# Residue replacements in a nanobody designed against CopZ

The target is the copper chaperone CopZ from Bacteroidota.

Target sequence: MTTVEIFKTNVCEPRTGQRLIKKLLRHYPEARINFDLEDCDRVLRVEGRLLSSEQIAATLQNEGFECEVLN

Starting nanobody, numbered sequentially along the chain: QVQLVESGGGSVQAGGSLRLSCAASGKTYSLYAMGWFRQAPGKEREGVAALRVYGGVTYYADSVKGRFTVSLDNAKNTVYLQMNSLKPEDTALYYCAAKDIAYSGRLNEGDYDYWGQGTQVTVSA

Predicted complex (target, then binder):
Amino acid sequence: MTTVEIFKTNVCEPRTGQRLIKKLLRHYPEARINFDLEDCDRVLRVEGRLLSSEQIAATLQNEGFECEVLN
Amino acid sequence: QVQLVESGGGSVQAGGSLRLSCAASGKTYSLYAMGWFRQAPGKEREGVAALRVYGGVTYYADSVKGRFTVSLDNAKNTVYLQMNSLKPEDTALYYCAAKDIAYSGRLNEGDYDYWGQGTQVTVSA
Repeated sequence: MTTVEIFKTNVCEPRTGQRLIKKLLRHYPEARINFDLEDCDRVLRVEGRLLSSEQIAATLQNEGFECEVLN
Repeated sequence: QVQLVESGGGSVQAGGSLRLSCAASGKTYSLYAMGWFRQAPGKEREGVAALRVYGGVTYYADSVKGRFTVSLDNAKNTVYLQMNSLKPEDTALYYCAAKDIAYSGRLNEGDYDYWGQGTQVTVSA
């Protein structure tokens, strides 16, 4: 079952976003992942199967970025 | 794979109010943003109001700020446009639009993938 998870982040630079997407793809290789860096919350959107919001948030947090679920 | 159906259009005198509805069906779990656009006769279609489905962030054209309110009922997959203090220049065909990609074009029609057929709003002096 495919779901979508949305996160508020403080990622500012496209290159940083691309690097983080690559790290997330290691956990979710079939996911569709993108940032909306012009959004006021610099949204991360992850679409995929068997997503863990906690794992996704931890991936960004371990790299020094804020990441919290938007409902 | 998303269908949008607008309703609520009609005729009203200047100063009146109308509420437009847009029901979404199909693959609605993927929607990131929904919005309203309008096209008056002889003019280009323009953005009116939009919302980001998550967190309730809203955007308005300057011409409608303070008069129009966009809102979402997630349980019904329905977005609304409450239009108050209507003016003759608000006369247009109003379209609902939606997108499932998180690249914000807020009120840029080129960033929206799904479109309704439109509902007419006519405001007489």

All structures and effects on binding described here are computational predictions, not measurements.

## 1. G55R, A102P and E109P

The first mutant combines G55R in CDR2 with A102P and E109P in CDR3. In the starting nanobody, G55 grazes target N71, A102 forms a backbone hydrogen bond to target N34 and rests against target R45, and E109 has no persistent contact.

Predicted engagement improves, and this mutant becomes the current lead. R55 lies against target L70 and hydrogen-bonds to its backbone, while P102 trades the hydrogen bond for packing across target N34, D36 and R45. P109 stays out of the interface. Either set of new contacts could contribute, as could loop stiffening by proline, but the effects cannot be separated.

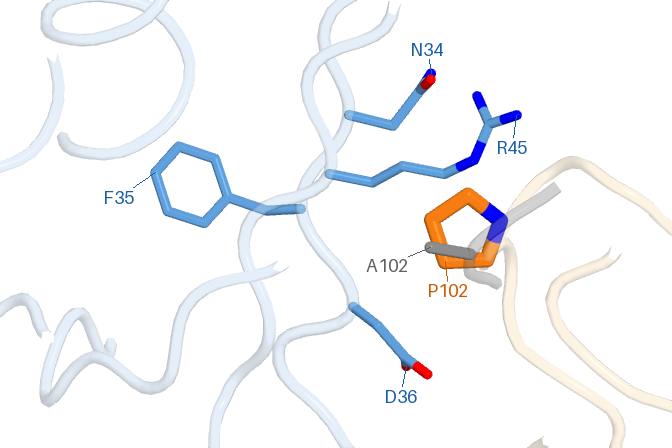
A102P, with the old side chain in gray, the new one in orange and target N34, F35, D36 and R45 in blue. Here and below, any dashes link polar atoms that lie close in one sampled model; the text counts only contacts that most of the models share.

## 2. Y29K

Y29K replaces a CDR1 tyrosine that rests on target T2 and V4. Engagement is predicted to weaken, and the current lead is kept. K29 finds no lasting partner, suggesting that a flexible, charged chain covers these small residues less well than an aromatic ring.

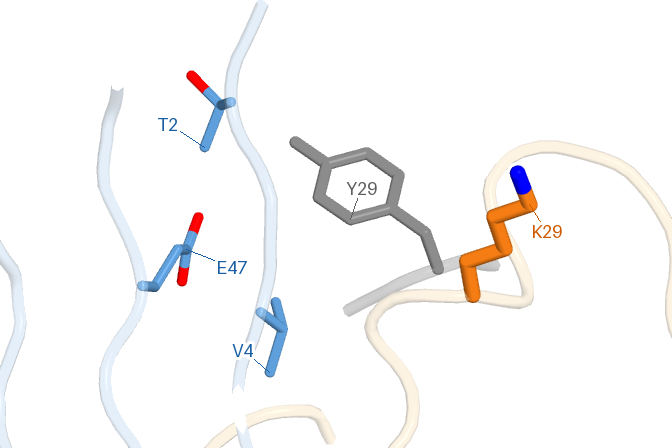
Y29K with target T2, V4 and E47.

## 3. A33R

A33R places arginine at a CDR1 position where alanine has no regular contact with the target. Modelled binding appears enhanced, and the replacement joins the current lead.

R33 forms a salt bridge with target D36. Binder R106 gives up its own bridge to that aspartate and hydrogen-bonds to the backbone of target E38. The gain plausibly comes from giving each arginine a separate partner on this acidic stretch.

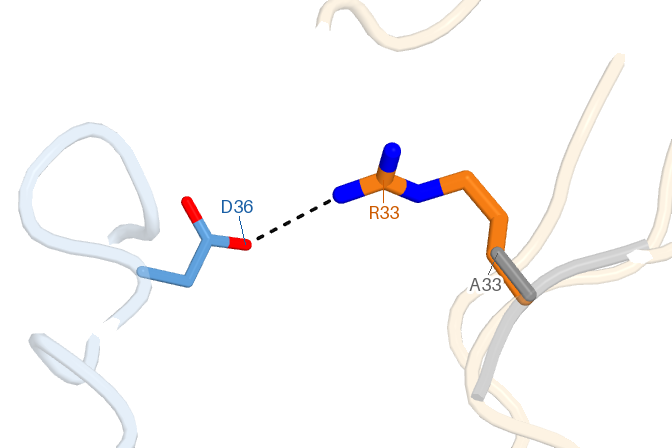
A33R with target D36.

## 4. Y29K

Y29K is now made in the lead containing R33, where the tyrosine lies against target V4. The complex shows severely impaired predicted binding, and the mutant is set aside. K29 only brushes the valine, again pointing to a loss of nonpolar packing.

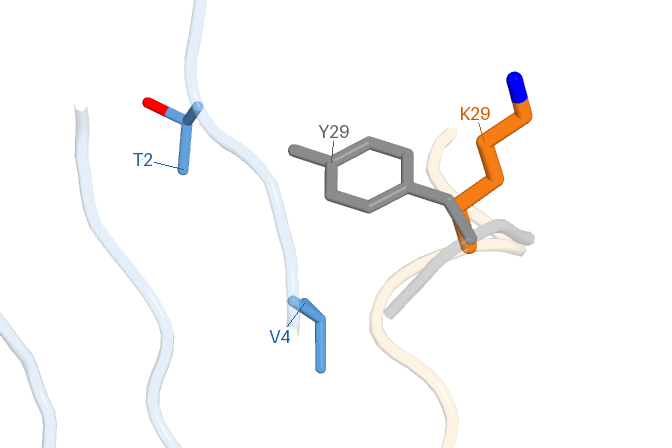
Y29K with target T2 and V4.

## 5. S30P

S30P replaces a CDR1 serine that makes a backbone hydrogen bond to target R45. The computed interaction is undermined, so serine stays.

P30 has no stable contact. Binder Y54 leaves target N71, although binder Y29 gains packing and a hydrogen bond with target E47. Proline lacks an amide hydrogen and restricts the backbone, either of which could explain the lost bond at position 30.

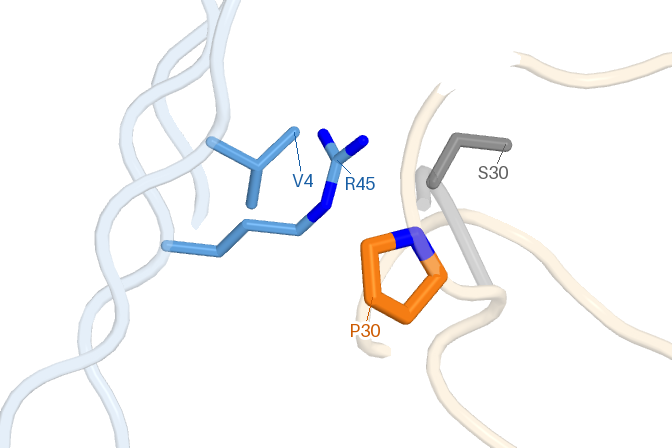
S30P with target V4 and R45.

## 6. Y29K, S30P and I101A

This mutant joins Y29K and S30P with I101A in CDR3. Beforehand, Y29 sits on target V4, S30 has its backbone bond to target R45, and I101 contacts target N34. Predicted affinity declines from the current lead, which is retained.

K29 forms a salt bridge with target E47 but approaches the positive charges of target R32 and R45. P30 meets target V4, and A101 meets target R45. Packing is lost between binder Y32 and target D36, and between binder Y54 and target N71. The new contacts may offer partial compensation, since the decline is smaller than for Y29K alone in this lead.

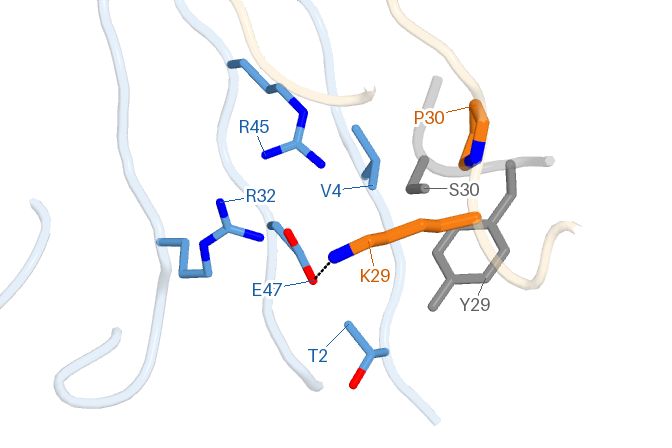
Y29K and S30P with target T2, V4, R32, R45 and E47.

## 7. R52L

R52L replaces a CDR2 arginine that forms salt bridges with target D39 and D41 and lies along target D39 and V43. Predicted engagement is sharply reduced, and the current lead stands. The mutant cannot be placed reliably on the target. Leucine offers nonpolar surface but no charge for the acidic loop, a likely cause of the loss.

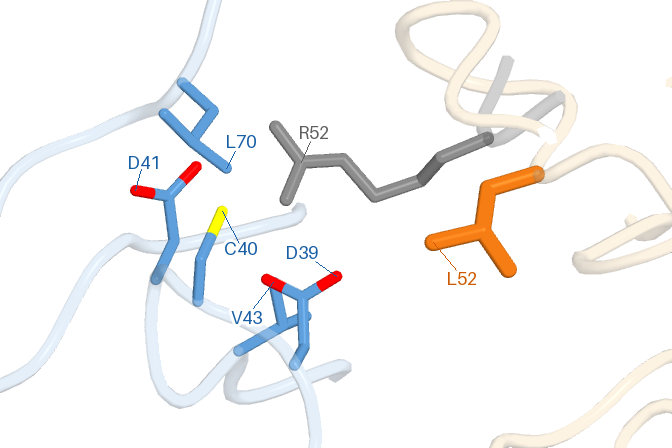
R52L with target D39, C40, D41, V43 and L70.

## 8. S30N, Y54R and I101P

S30N, Y54R and I101P alter all three CDRs. The original residues supply, respectively, the backbone bond to target R45, packing on target I6 and N71, and packing on target N34. Engagement is expected to fade markedly, and none of the replacements is kept. No dependable binding geometry emerges. Loss of the aromatic ring or distortion of CDR3 could contribute, but neither is tested separately.

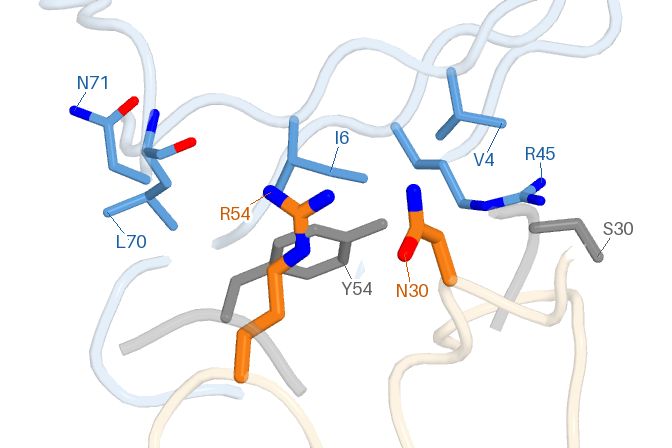
Y54R and S30N with target V4, I6, R45, L70 and N71.

## 9. S30G, Y32F and Y54H

S30G, Y32F and Y54H are introduced together. In the current lead, S30 bonds to target R45, Y32 hydrogen-bonds to target D36 while lying against it and target V43, and Y54 covers target I6 and N71.

Modelled binding appears greatly diminished, and the lead is unchanged. The mutant's placement is too uncertain to assign contacts. Glycine loosens the backbone, phenylalanine lacks the hydroxyl and histidine offers a smaller ring; any of these may matter.

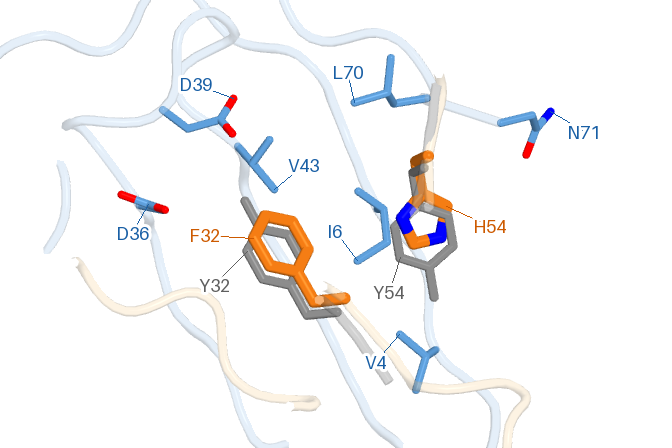
Y32F and Y54H with target V4, I6, D36, D39, V43, L70 and N71.

## 10. R33N

R33N replaces the arginine paired with target D36. The complex shows a steep fall in predicted binding, and arginine is retained. No reliable arrangement is obtained. Asparagine, like the original alanine, is short and neutral, which supports the inference that this position needs reach and positive charge.

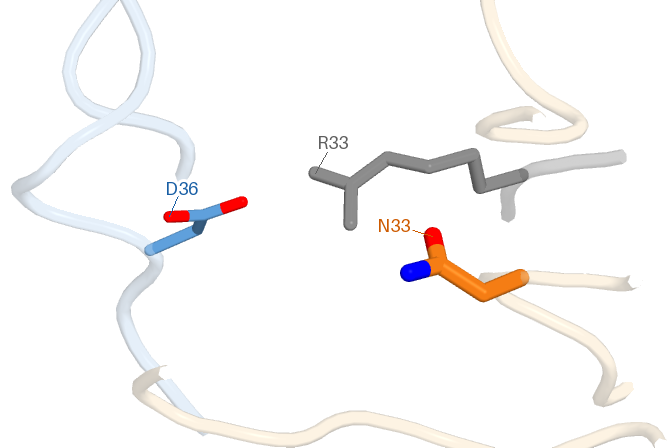
R33N with target D36.

## 11. Y29S

Y29S exchanges the ring resting on target V4 for a small polar side chain. The computed interaction is substantially weakened, so tyrosine stays. S29 makes only marginal contact with the valine. Together with the lysine mutants, this suggests that the ring's broad surface matters and a hydroxyl alone is insufficient.

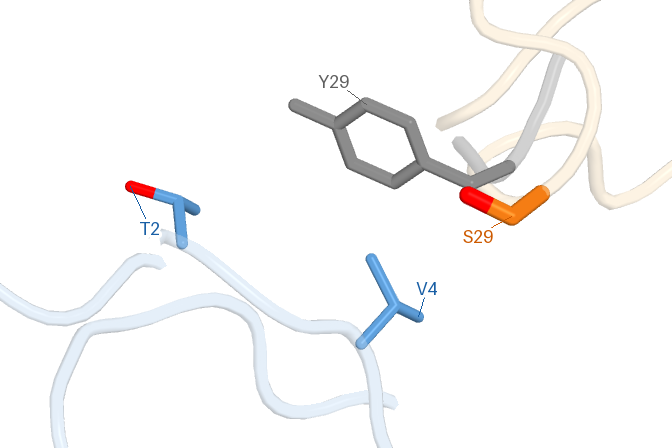
Y29S with target T2 and V4.

## 12. D100I

D100I replaces a CDR3 aspartate that makes a backbone hydrogen bond to target R45. Predicted affinity falls below that of the current lead, and the mutant is dropped. I100 preserves the bond, so the contacts do not explain the decline. A negative charge may simply be preferable near the target's arginines.

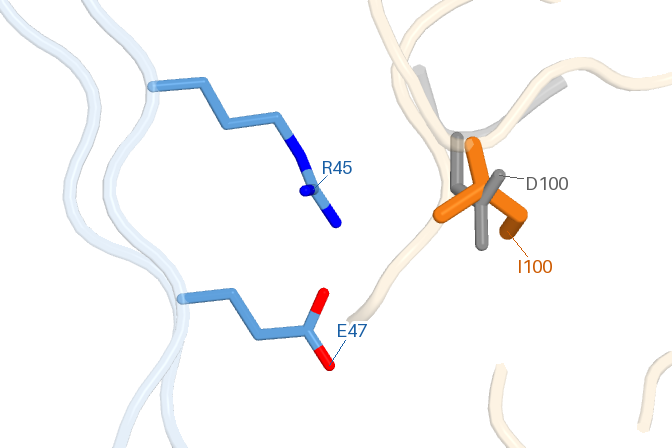
D100I with target R45 and E47.

## 13. Y29L, R52S and V57F

This mutant carries Y29L, R52S and V57F. Y29 contacts target V4, R52 bridges target D39 and D41 and touches target V43, and V57 in CDR2 sits against target C40. Predicted engagement is far lower, and the current lead remains. The binding geometry is unresolved. Losing the arginine's charge could suffice, by analogy with R52L, but the individual effects are unknown.

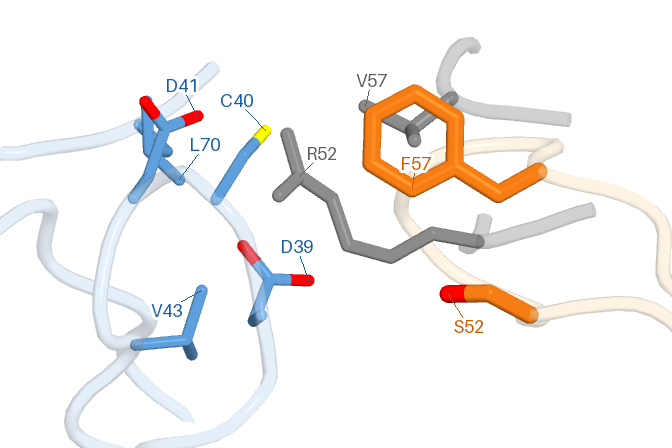
R52S and V57F with target D39, C40, D41, V43 and L70.

## 14. Y32W

Y32W enlarges the aromatic residue that hydrogen-bonds to target D36 and fits against target D36 and V43. Engagement is expected to drop steeply, and tyrosine is kept. No trustworthy pose results. Tryptophan is bulkier and lacks the phenolic hydroxyl, so it probably cannot reproduce the same fit and hydrogen bond.

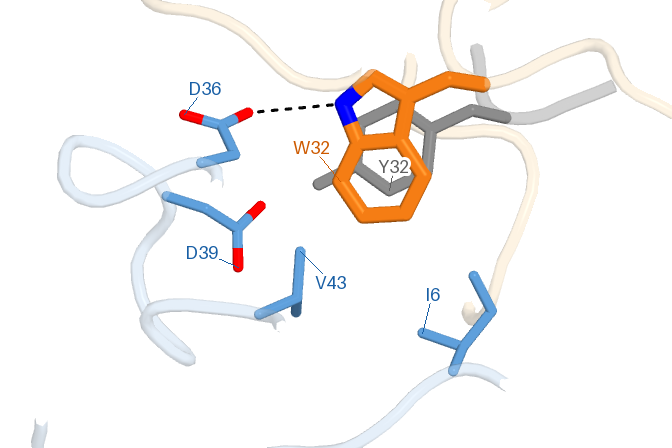
Y32W with target I6, D36, D39 and V43.

## 15. Y103G

Y103G removes a CDR3 side chain that only skims target N34 and F35. Modelled binding appears enhanced, and this mutant becomes the current lead. G103 makes just a glancing contact with target D36, which does not account for the gain. Glycine may let the loop settle more easily beside binder P102.

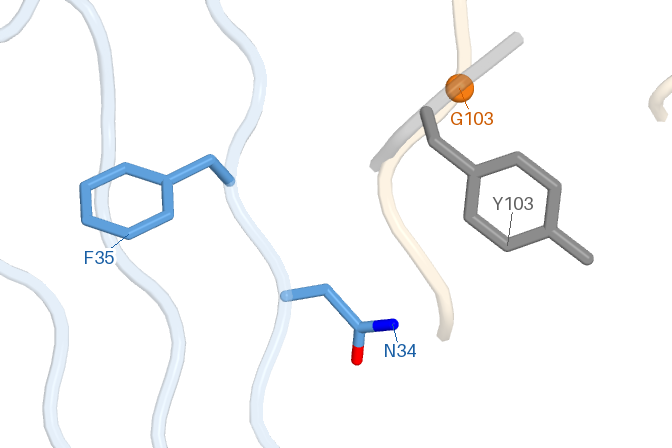
Y103G with target N34 and F35.

## 16. I101A

I101A shortens an isoleucine that now lies against target R32 and N34. The complex shows impaired predicted binding, and the replacement is not adopted. A101 scarcely reaches target R32, N34 and R45. Binder P102 gains contact with target F35, apparently too little to make up for the lost nonpolar bulk.

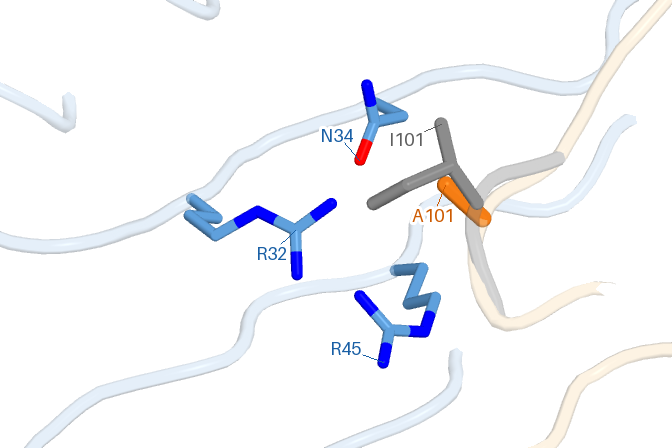
I101A with target R32, N34 and R45.

## 17. S30P

S30P is made in the lead containing G103, where serine still has its backbone bond to target R45. The computed interaction is weakened, and the current lead is kept. P30 holds no consistent contact, binder Y54 leaves target N71, and binder R55 loses its bond to the backbone of target L70. The disturbance in CDR1 thus seems to spread to CDR2.

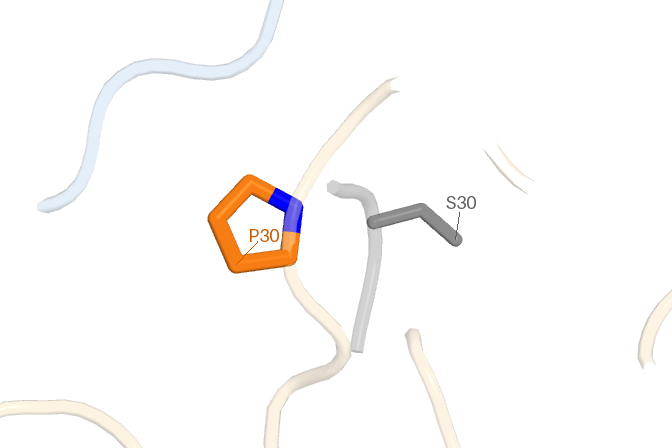
S30P, with the previous binder superimposed on the new pose and no target residue near enough to be drawn.

## 18. I101Q

I101Q puts a polar amide in place of the isoleucine contacting target R32 and N34. Predicted affinity declines greatly from the current lead, so isoleucine stays. Q101 still rests on target R32 but no longer on N34, and binder D100 loses a salt bridge with target R32. Isoleucine may both cover this strand and help position the neighboring aspartate.

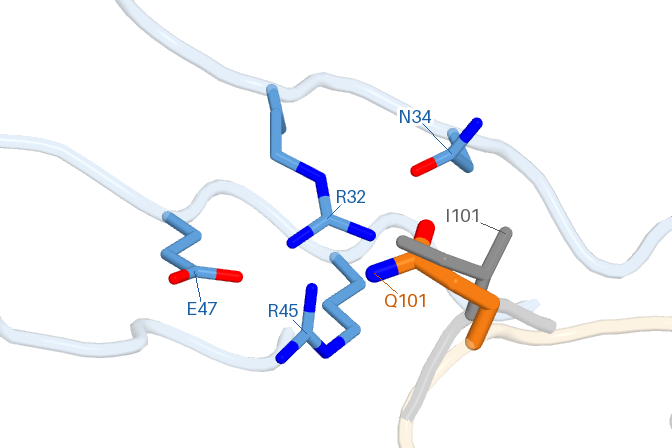
I101Q with target R32, N34, R45 and E47.

## 19. R52Q

R52Q neutralizes the residue that pairs with target D39 and D41 and lies against target V43. Predicted engagement is strongly reduced, and the replacement is rejected.

Q52 makes only a hydrogen bond to target D39. Binder R55 gives up its bond to target L70 and bridges the two aspartates, while binder Y32 and Y54 lose packing on target V43 and N71, respectively. As with leucine, the result suggests a need for positive charge at position 52, one that a nearby arginine does not satisfy.

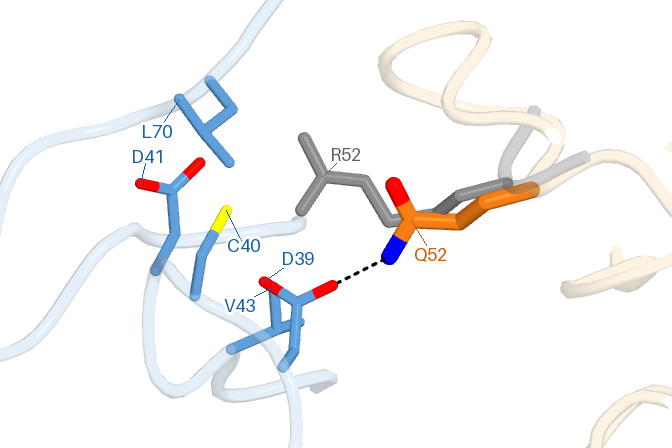
R52Q with target D39, C40, D41, V43 and L70.

## Final design and interface preferences

The best design is mutant 15, which carries A33R, G55R, A102P, Y103G and E109P. Its predicted binding is far better than that of the starting nanobody, and its interface is modelled with moderate confidence.

Final sequence: QVQLVESGGGSVQAGGSLRLSCAASGKTYSLYRMGWFRQAPGKEREGVAALRVYRGVTYYADSVKGRFTVSLDNAKNTVYLQMNSLKPEDTALYYCAAKDIPGSGRLNPGDYDYWGQGTQVTVSA

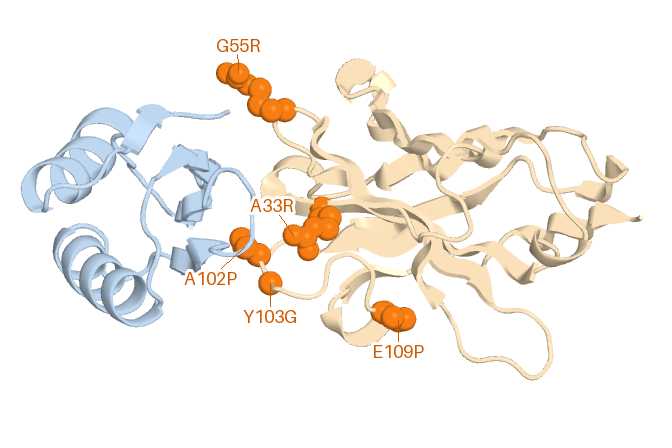
The final complex, with the target in pale blue, the binder in pale orange and side chains that differ from the start as orange spheres.

The predictions favor long, positive side chains facing the acidic stretch of CopZ: binder R33 for target D36, and binder R52 for target D39 and D41. They also favor tyrosine at binder position 29, over target T2 and V4, and at position 32, against target D36 and V43. Position 30 should preserve the backbone bond to target R45.

In CDR3, the preferred pattern is an acidic residue at 100 near target R32, a branched nonpolar residue at 101 against target R32 and N34, and glycine rather than tyrosine at 103. Binder Y54, R55, V57, P102 and R106 add contacts, although their individual value is untested.

The changes to avoid, on these predictions, are neutralizing binder R33, R52 or D100, exchanging Y29 for a small or charged residue, placing proline at 30, enlarging Y32 to tryptophan, and making I101 smaller or polar.